Biochemist: A loop glutamate, flanked at the binding site by lysine and arginine, stands out on our target, the 4a-hydroxytetrahydrobiopterin dehydratase from Malassezia.

The target sequence is: MTTQWADQNCVPCSKKAIRELGLQRLTPDETQTKLQQLEPGWTLMPQPQIGSATTMLPNALQKVYKFRNFATASEFASAIGKEADAQGHHPAILLEWGSVGVWWWSHALEGLHDNDFIMASRTDRLAASAPGLKA

The starting nanobody is: ELQLVESGGGLVQAGGSLTVSCAASGSTDSISKSGWSRQAPGKERELVAEINDVDIIRYADTVKGRFTISRDNAKNTLYLQMNSLKPEDTAMYYCAARTGERPGNIGYDYWGQGTQVTVSG

Computed backbone of the complex, before any changes:
């Protein structure tokens, strides 16, 4: 680990904070630098499309975790959800038999923010102790 | 409960400039994202530019550096300033808006009737 993202807490990235602080999404160069600081397996992928999405699809941090079965994958997805609620920053999750896909991005910025890297690293920490995780 | 009316289209020479406008009425306070799409004859509608309610902007690669989206909240009006116009920019330009909270990636709920932009070579 070259940084301790998982030891940090998400900061408010609300519409109010964006307006008051002039927050911007990370640049491509900043994103690549910070991506190098995550555990292997995180990639830049378009956010998942939900419903009749006719908007542009910004990139998200995406990783897939493999599990022994649906039940252990579901338990991991639930643990991510609890962490997301605690930190006030939420992902998209795709739960399939033996597989959990996780996407992190900052909705109001329509792109990436440090919160996404914090949560990606926290997701890896949850996975390290998750029953049923496959190597 | 949201109505969108585009205006400002017309005929312009290649290399020229034109601004199209979109006046919004009704539940305008609930708009979370607005944008412009265009549809050329025989082609599918494509997204051109988007702006959300905290002024985060995205452009299609085909228009970056030439087009500018902006919004006047006092007039409930969305603008698209088009510079360095090309014959390929000829299209019906549609204003679109999304209302409400962001439970996920959801497309546009409301569309205008469009305004024609024609670029002569």
């Amino acid at each position: 680990m070259t940084t301790q993202w998982a030891d940090q807490n998400c900061v408010p990235c609300s519409k109010k904070a964006i307006r008051e602080l002039g927050l911007q999404r990370l640049t491509p160069d900043e994103t690549q630098t910070k991506l190098q600081q995550l555990e292997p397996g995180w990639t830049l992928m378009p956010q998942p499309q939900i419903g009749s999405a006719t908007t542009m699809l910004p990139n998200a941090l995406q990783k897939v975790y493999k599990f022994r079965n649906f039940a252990t994958a579901s338990e991991f997805a639930s643990a991510i959800g609890k962490e997301a609620d605690a930190q006030g920053h939420h992902p998209a999750i795709l739960l399939e038999w033996g597989s959990v896909g996780v996407w992190w991005w900052s909705h109001a910025l329509e792109g990436l923010h440090d919160n996404d890297f914090i949560m990606a690293s926290r997701t890896d920490r949850l996975a390290a102790s998750a029953p049923g995780l496959k190597a | 409960e949201l109505q969108l009316v585009e205006s400002g289209g017309g005929l312009v020479q290649a290399g020229g400039s034109l601004t199209v406008s979109c006046a919004a009425s009704g539940s305008t306070d609930s708009i979370s994202k607005s944008g412009w799409s265009r549809q050329a004859p025989g082609k599918e509608r494509e997204l051109v530019a988007e702006i959300n309610d905290v002024d985060i902007i995205r452009y299609a690669d085909t228009v970056k550096g030439r087009f500018t989206i902006s919004r006047d909240n006092a007039k409930n009006t969305l603008y698209l300033q088009m510079n360095s116009l090309k014959p390929e920019d000829t299209a019906m330009y549609y204003c679109a808006a999304r209302t409400g909270e962001r439970p996920g990636n959801i497309g546009y709920d409301y569309w205008g009737q469009g305004t024609q932009v024609t670029v002569s070579g």

How do they meet, numbering each chain sequentially rather than by an antibody scheme?

Structural biologist: Every structure, gain, loss and tie here is computed, not measured. The binder's CDR2 lies against that glutamate, E110, and the target's helical K15, I18, R19, A108 and L109. CDR3 and framework L47 meet the target loop around T55. Each design is compared with the template, the best sequence so far.

Biochemist: What does I56D/N105T do, changing CDR2 and CDR3 together?

Structural biologist: It is predicted to be strongly deleterious. In the template, binder I56 packs against target L109 and E110, and binder N105 hydrogen-bonds to target T55. The variant has no reliable placement, and the two effects can't be separated.

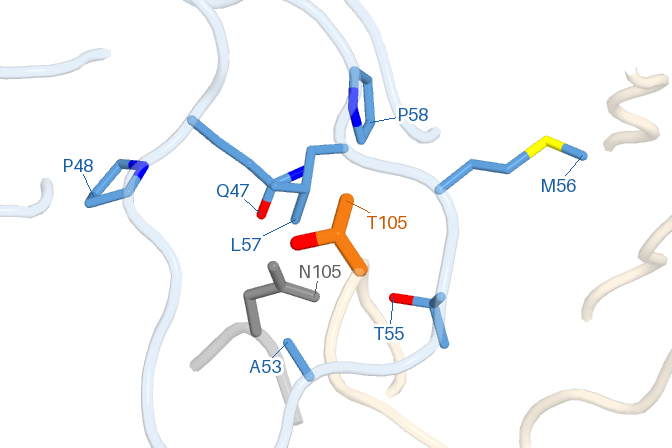
N105T is overlaid on the template's pose near target A53, T55 and L57, with the old side chain gray, the new one orange and the target blue. Throughout, dashed lines are the polar contacts of just the one model drawn; the text follows the consensus of the predictions, so the two can differ.

Biochemist: And V54E, in CDR2?

Structural biologist: That is a far poorer predicted binder. The valine rests against target K15, I18 and R19, while glutamate yields no dependable complex. Two basic neighbours might seem to invite an acid, but their long carbon stems, together with I18, probably make a hydrophobic patch.

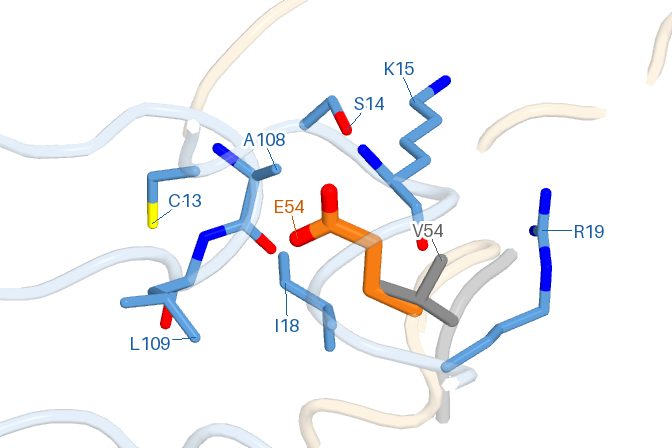
V54E is overlaid on the template's pose beside target K15, I18 and R19.

Biochemist: What about N52Y, in the same loop?

Structural biologist: It is expected to hurt badly. The asparagine hydrogen-bonds to the backbone of target A108, and with tyrosine the binding mode becomes uncertain. The ring is probably too bulky for so close an approach.

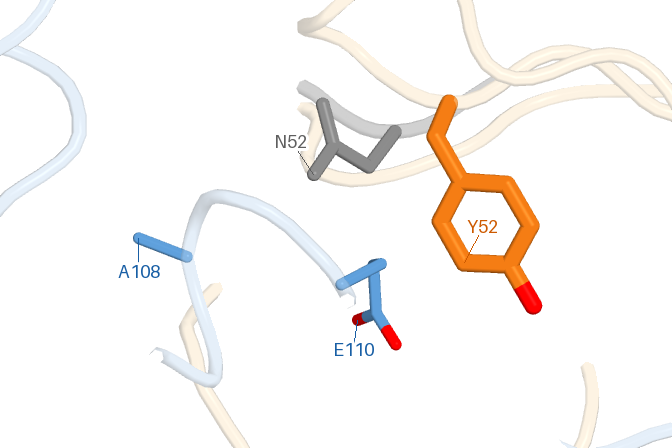
N52Y is shown with target A108 and E110.

Biochemist: How does the CDR3 charge reversal R102E fare?

Structural biologist: It is predicted to be neutral, so the template stays. Neither side chain holds a steady contact. Elsewhere, binder I106 gains packing with target A53 and backbone bonds with T54 and T55, while binder R58 leaves target P58, with no net benefit.

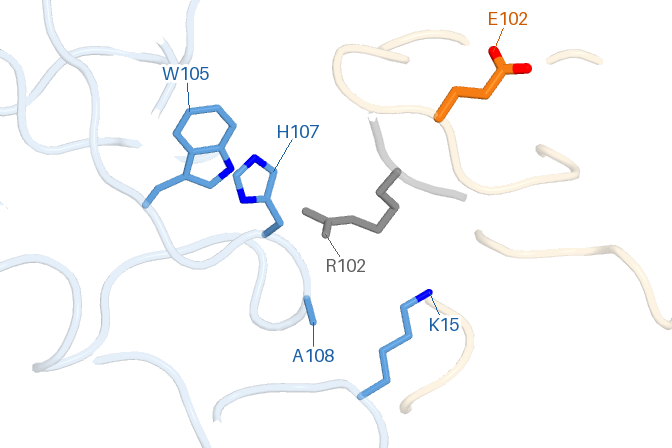
R102E is shown with target K15, W105, H107 and A108.

Biochemist: What comes of I56P/Y59F, both in CDR2?

Structural biologist: A much poorer predicted binder, with no trustworthy pose. Proline replaces the side chain lying on target L109 and E110 and may distort the backbone. Binder Y59 only grazes target M56, but its change could still contribute.

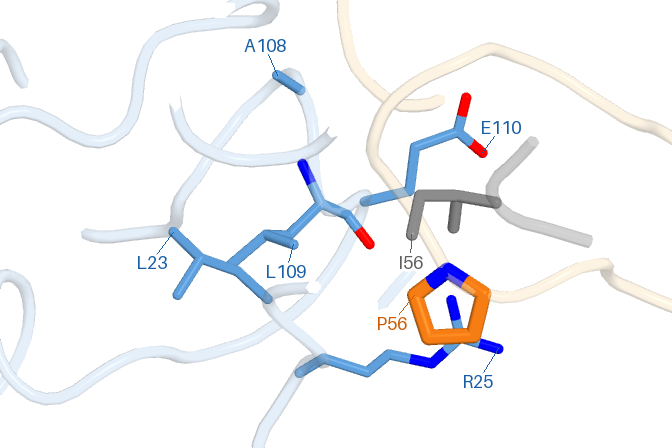
I56P is overlaid on the template's pose near target R25, L109 and E110.

Biochemist: And I56E by itself?

Structural biologist: That is predicted to be strongly deleterious, and no convincing complex forms. The likely cause is that a carboxylate replaces hydrophobic packing against target L109 and brings a like charge toward E110.

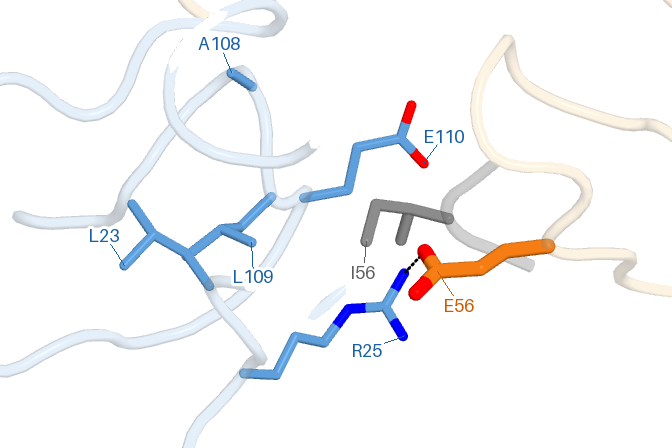
I56E is shown with target R25, L109 and E110.

Biochemist: What if CDR2 takes positive charges, with D53K/I56R?

Structural biologist: The pair is expected to hurt greatly, and the pose is unresolved. Binder D53 forms a salt bridge with target K15, which lysine would turn into repulsion. Arginine also replaces the isoleucine against target L109, so either change could be responsible.

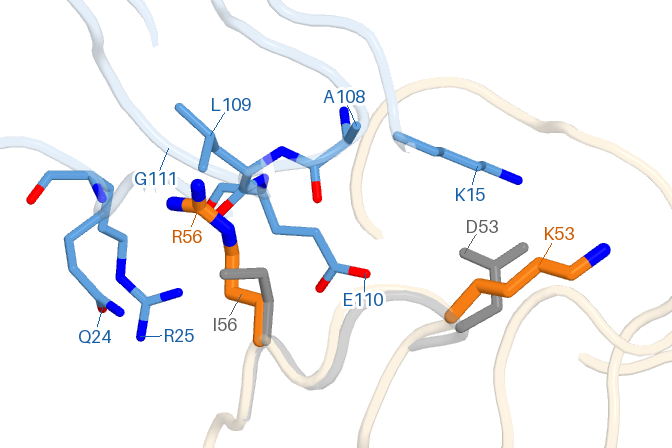
D53K/I56R is overlaid on the template's pose near target K15, R25, L109 and E110.

Biochemist: How about I56Y/R102H?

Structural biologist: It is a poorer predicted binder, though the drop is smaller than for those other position 56 designs. Its placement is again uncertain. Tyrosine may preserve some hydrophobic character near target L109. Binder R102 has no steady contact to lose, but histidine's effect isn't isolated.

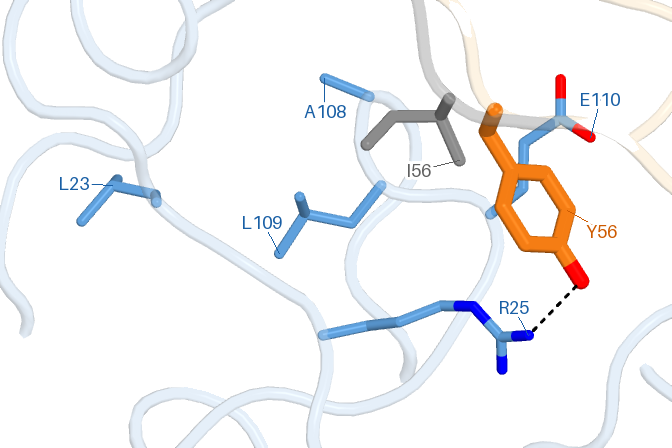
I56Y is shown with target L23, R25, L109 and E110.

Biochemist: What does G107K do in CDR3?

Structural biologist: It is predicted to be strongly beneficial and becomes the template. Glycine only brushes target T54 and T55, whereas lysine hydrogen-bonds to the backbone of S52. Binder G104 gains a backbone bond to target Q47, and I106 settles against target A53. Binder R58 trades packing on target P58 for a bond to the L57 backbone. Replacing a flexible glycine may steady CDR3 along this target loop.

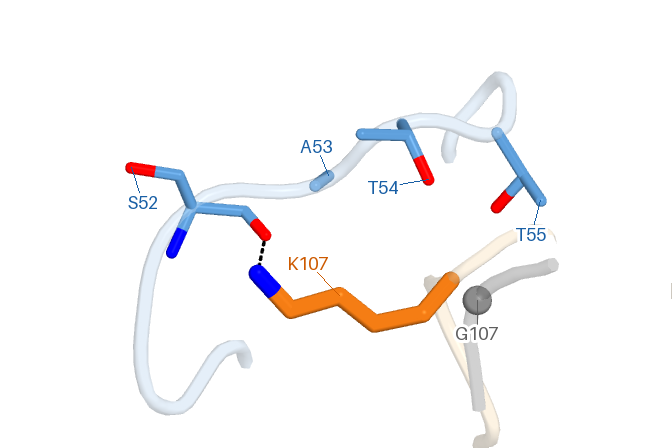
G107K is shown with target S52, A53, T54 and T55.

Biochemist: With that carried forward, what about K33D in CDR1?

Structural biologist: It is expected to hurt severely. Binder K33 makes a salt bridge with target E110 and leans on T55. Aspartate would face that glutamate with a like charge, which may explain why no reliable pose emerges.

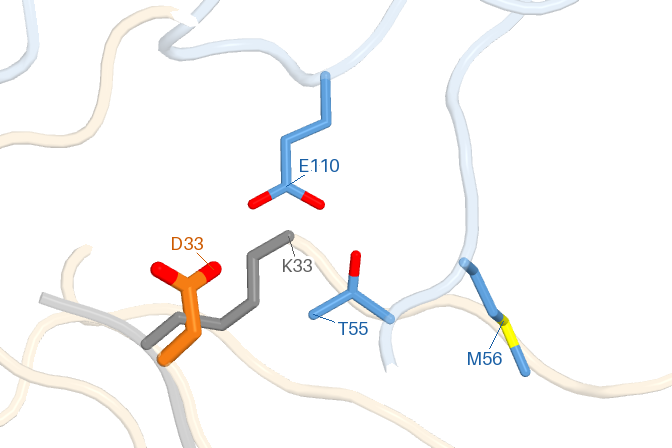
K33D is shown with target T55, M56 and E110.

Biochemist: And the uncharged K33V?

Structural biologist: Also a far poorer predicted binder, with no settled placement. Valine adds no repulsion, so losing the lysine's reach and its pairing with target E110 seems damaging enough.

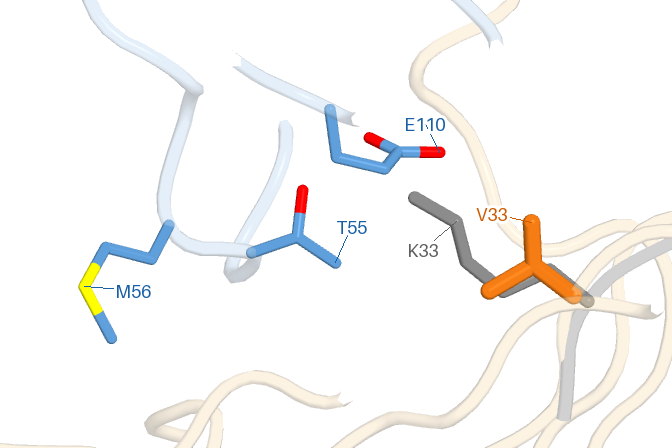
K33V is shown with target T55, M56 and E110.

Biochemist: How does I106T fare, in CDR3?

Structural biologist: It is expected to help, and it joins the template. Threonine gives up the isoleucine's contact with target Q49 but keeps the packing on A53 and L57 and the backbone bonds with T54 and T55. A smaller, more polar side chain may suit this fairly polar loop, though no new contact explains the gain.

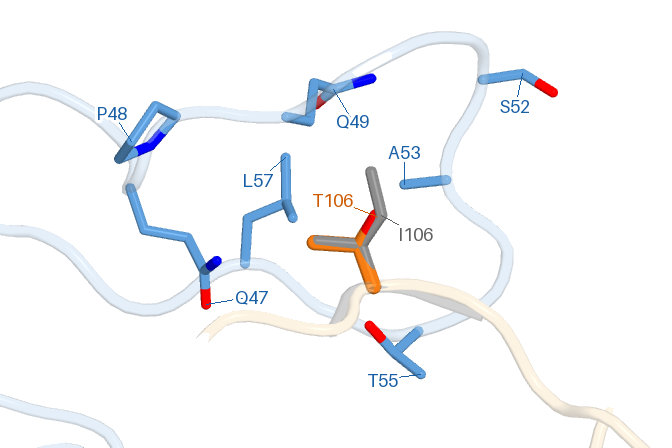
I106T is shown with target Q49, A53, T55 and L57.

Biochemist: What about E101D, also in CDR3?

Structural biologist: The prediction is neutral, and the template keeps glutamate. Both acids form a salt bridge with target K15, whose flexible side chain presumably absorbs the difference in length.

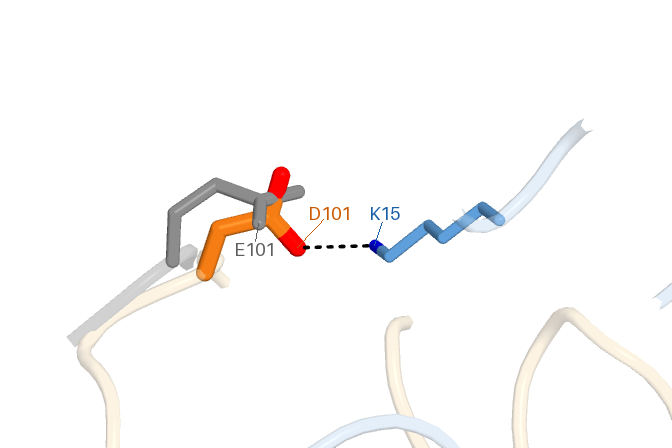
E101D is shown with target K15.

Biochemist: And R58N/G100D, across CDR2 and CDR3?

Structural biologist: That is a better predicted binder, and both changes are carried forward. Binder R58 packs against target M56 and P58 and bonds to the E110 backbone, but sits near the like charge of R25. Asparagine instead hydrogen-bonds to both R25 and E110. Binder N52 gains packing on target E110, while binder E50 and P103 lose theirs on T55 and H107, respectively. Relief of repulsion is plausible, and position 100 has no steady contact either way, but neither change is tested alone.

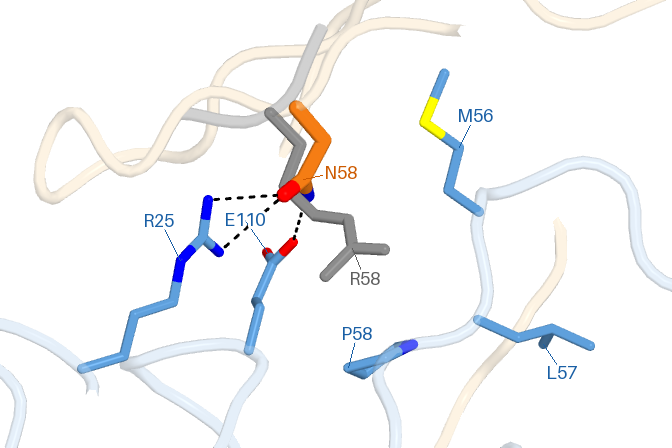
R58N is shown with target R25, M56, P58 and E110.

Biochemist: What happens with G104E, in CDR3?

Structural biologist: It is predicted to be deleterious. The glycine's backbone hydrogen-bonds to target Q47, whereas glutamate holds no lasting contact, although binder P103 regains target H107. Glycine may permit a loop shape that glutamate disfavors.

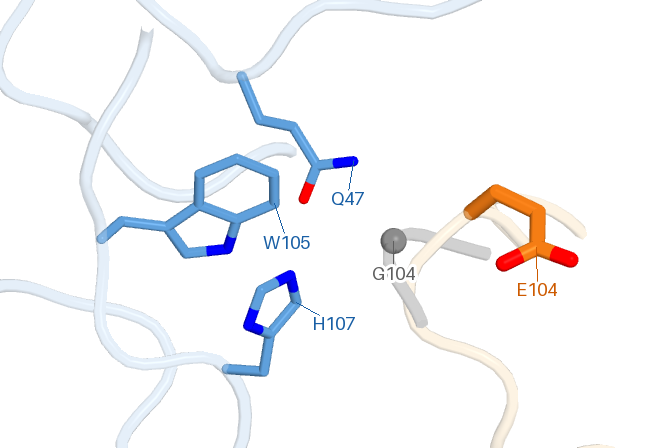
G104E is shown with target Q47, W105 and H107.

Biochemist: How about K33Q/T106V?

Structural biologist: It is a much poorer predicted binder. Glutamine scarcely reaches target E110, so the salt bridge is gone. Valine keeps the packing on target A53 but loses L57 and the backbone bonds with T54 and T55. Binder E50 and G104 also lose hydrogen bonds, and N52 loses packing. The other position 33 designs make the missing lysine a suspect, though valine may share the blame.

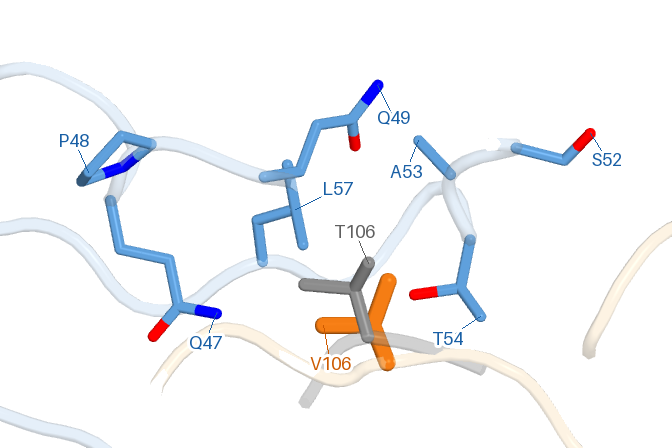
T106V is shown with target A53, T54 and L57.

Biochemist: And N52D/T106Q?

Structural biologist: That pair is expected to hurt. Binder N52 bonds to target E110 and the A108 backbone, whereas aspartate just puts a like charge beside E110. Glutamine keeps the threonine's contacts and adds bonds to the backbone of target P48 and I50. Binder K33, D53 and G104 lose contacts with target T55, R19 and Q47, respectively. The aspartate may outweigh any gain, but glutamine's own effect is unknown.

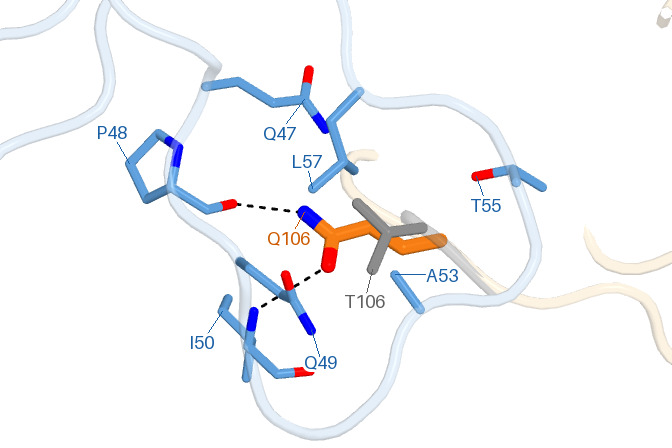
T106Q is shown with target P48, I50, A53 and L57.

Biochemist: What does E50R do, in CDR2?

Structural biologist: It is predicted to be strongly deleterious. Arginine keeps the glutamate's contacts with target M56 and replaces a like-charge approach to E110 with a salt bridge. However, binder K33 loses both its own bridge to E110 and its packing on T55, and binder L47 leaves target T54. New CDR3 bonds to target Q49 and I50 don't make up the difference. Arginine seems to displace the lysine from its partner.

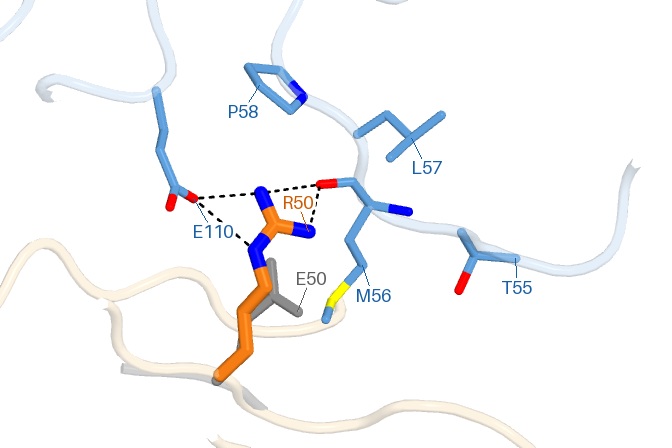
E50R is shown with target T55, M56 and E110.

Biochemist: Which design ranks highest overall?

Structural biologist: The one carrying R58N/G100D/I106T/G107K, a far better predicted binder than the start, with a confidently modelled interface.

Its sequence is: ELQLVESGGGLVQAGGSLTVSCAASGSTDSISKSGWSRQAPGKERELVAEINDVDIINYADTVKGRFTISRDNAKNTLYLQMNSLKPEDTAMYYCAARTDERPGNTKYDYWGQGTQVTVSG

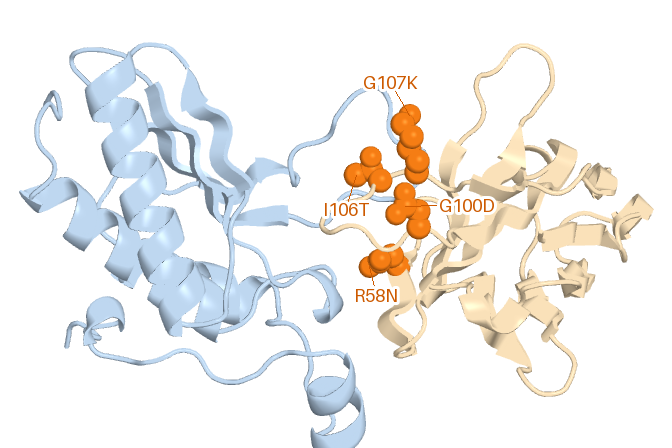
The whole final complex is shown with the target pale blue, the binder pale orange and the side chains of R58N/G100D/I106T/G107K as orange spheres.

Biochemist: So what does this target want from a binder?

Structural biologist: Around target E110, the predictions favor a salt bridge from binder K33 and neutral hydrogen-bonding side chains at 52 and 58, the latter supported only alongside G100D. They favor aliphatic V54 and I56 against the target's helical residues. Binder D53 and either acid at 101 pair with target K15.

Along the target loop from Q47 to L57, they favor glycine at binder position 104, threonine at 106 with its backbone bonds intact, and lysine at 107, which brings the largest predicted gain.

They disfavor acids at binder positions 54, 56 and 104, a bulky ring at 52, and probably an acid at 52 or a base at 53. They also disfavor removing K33 or giving it a rival at position 50, even when that rival makes a salt bridge of its own.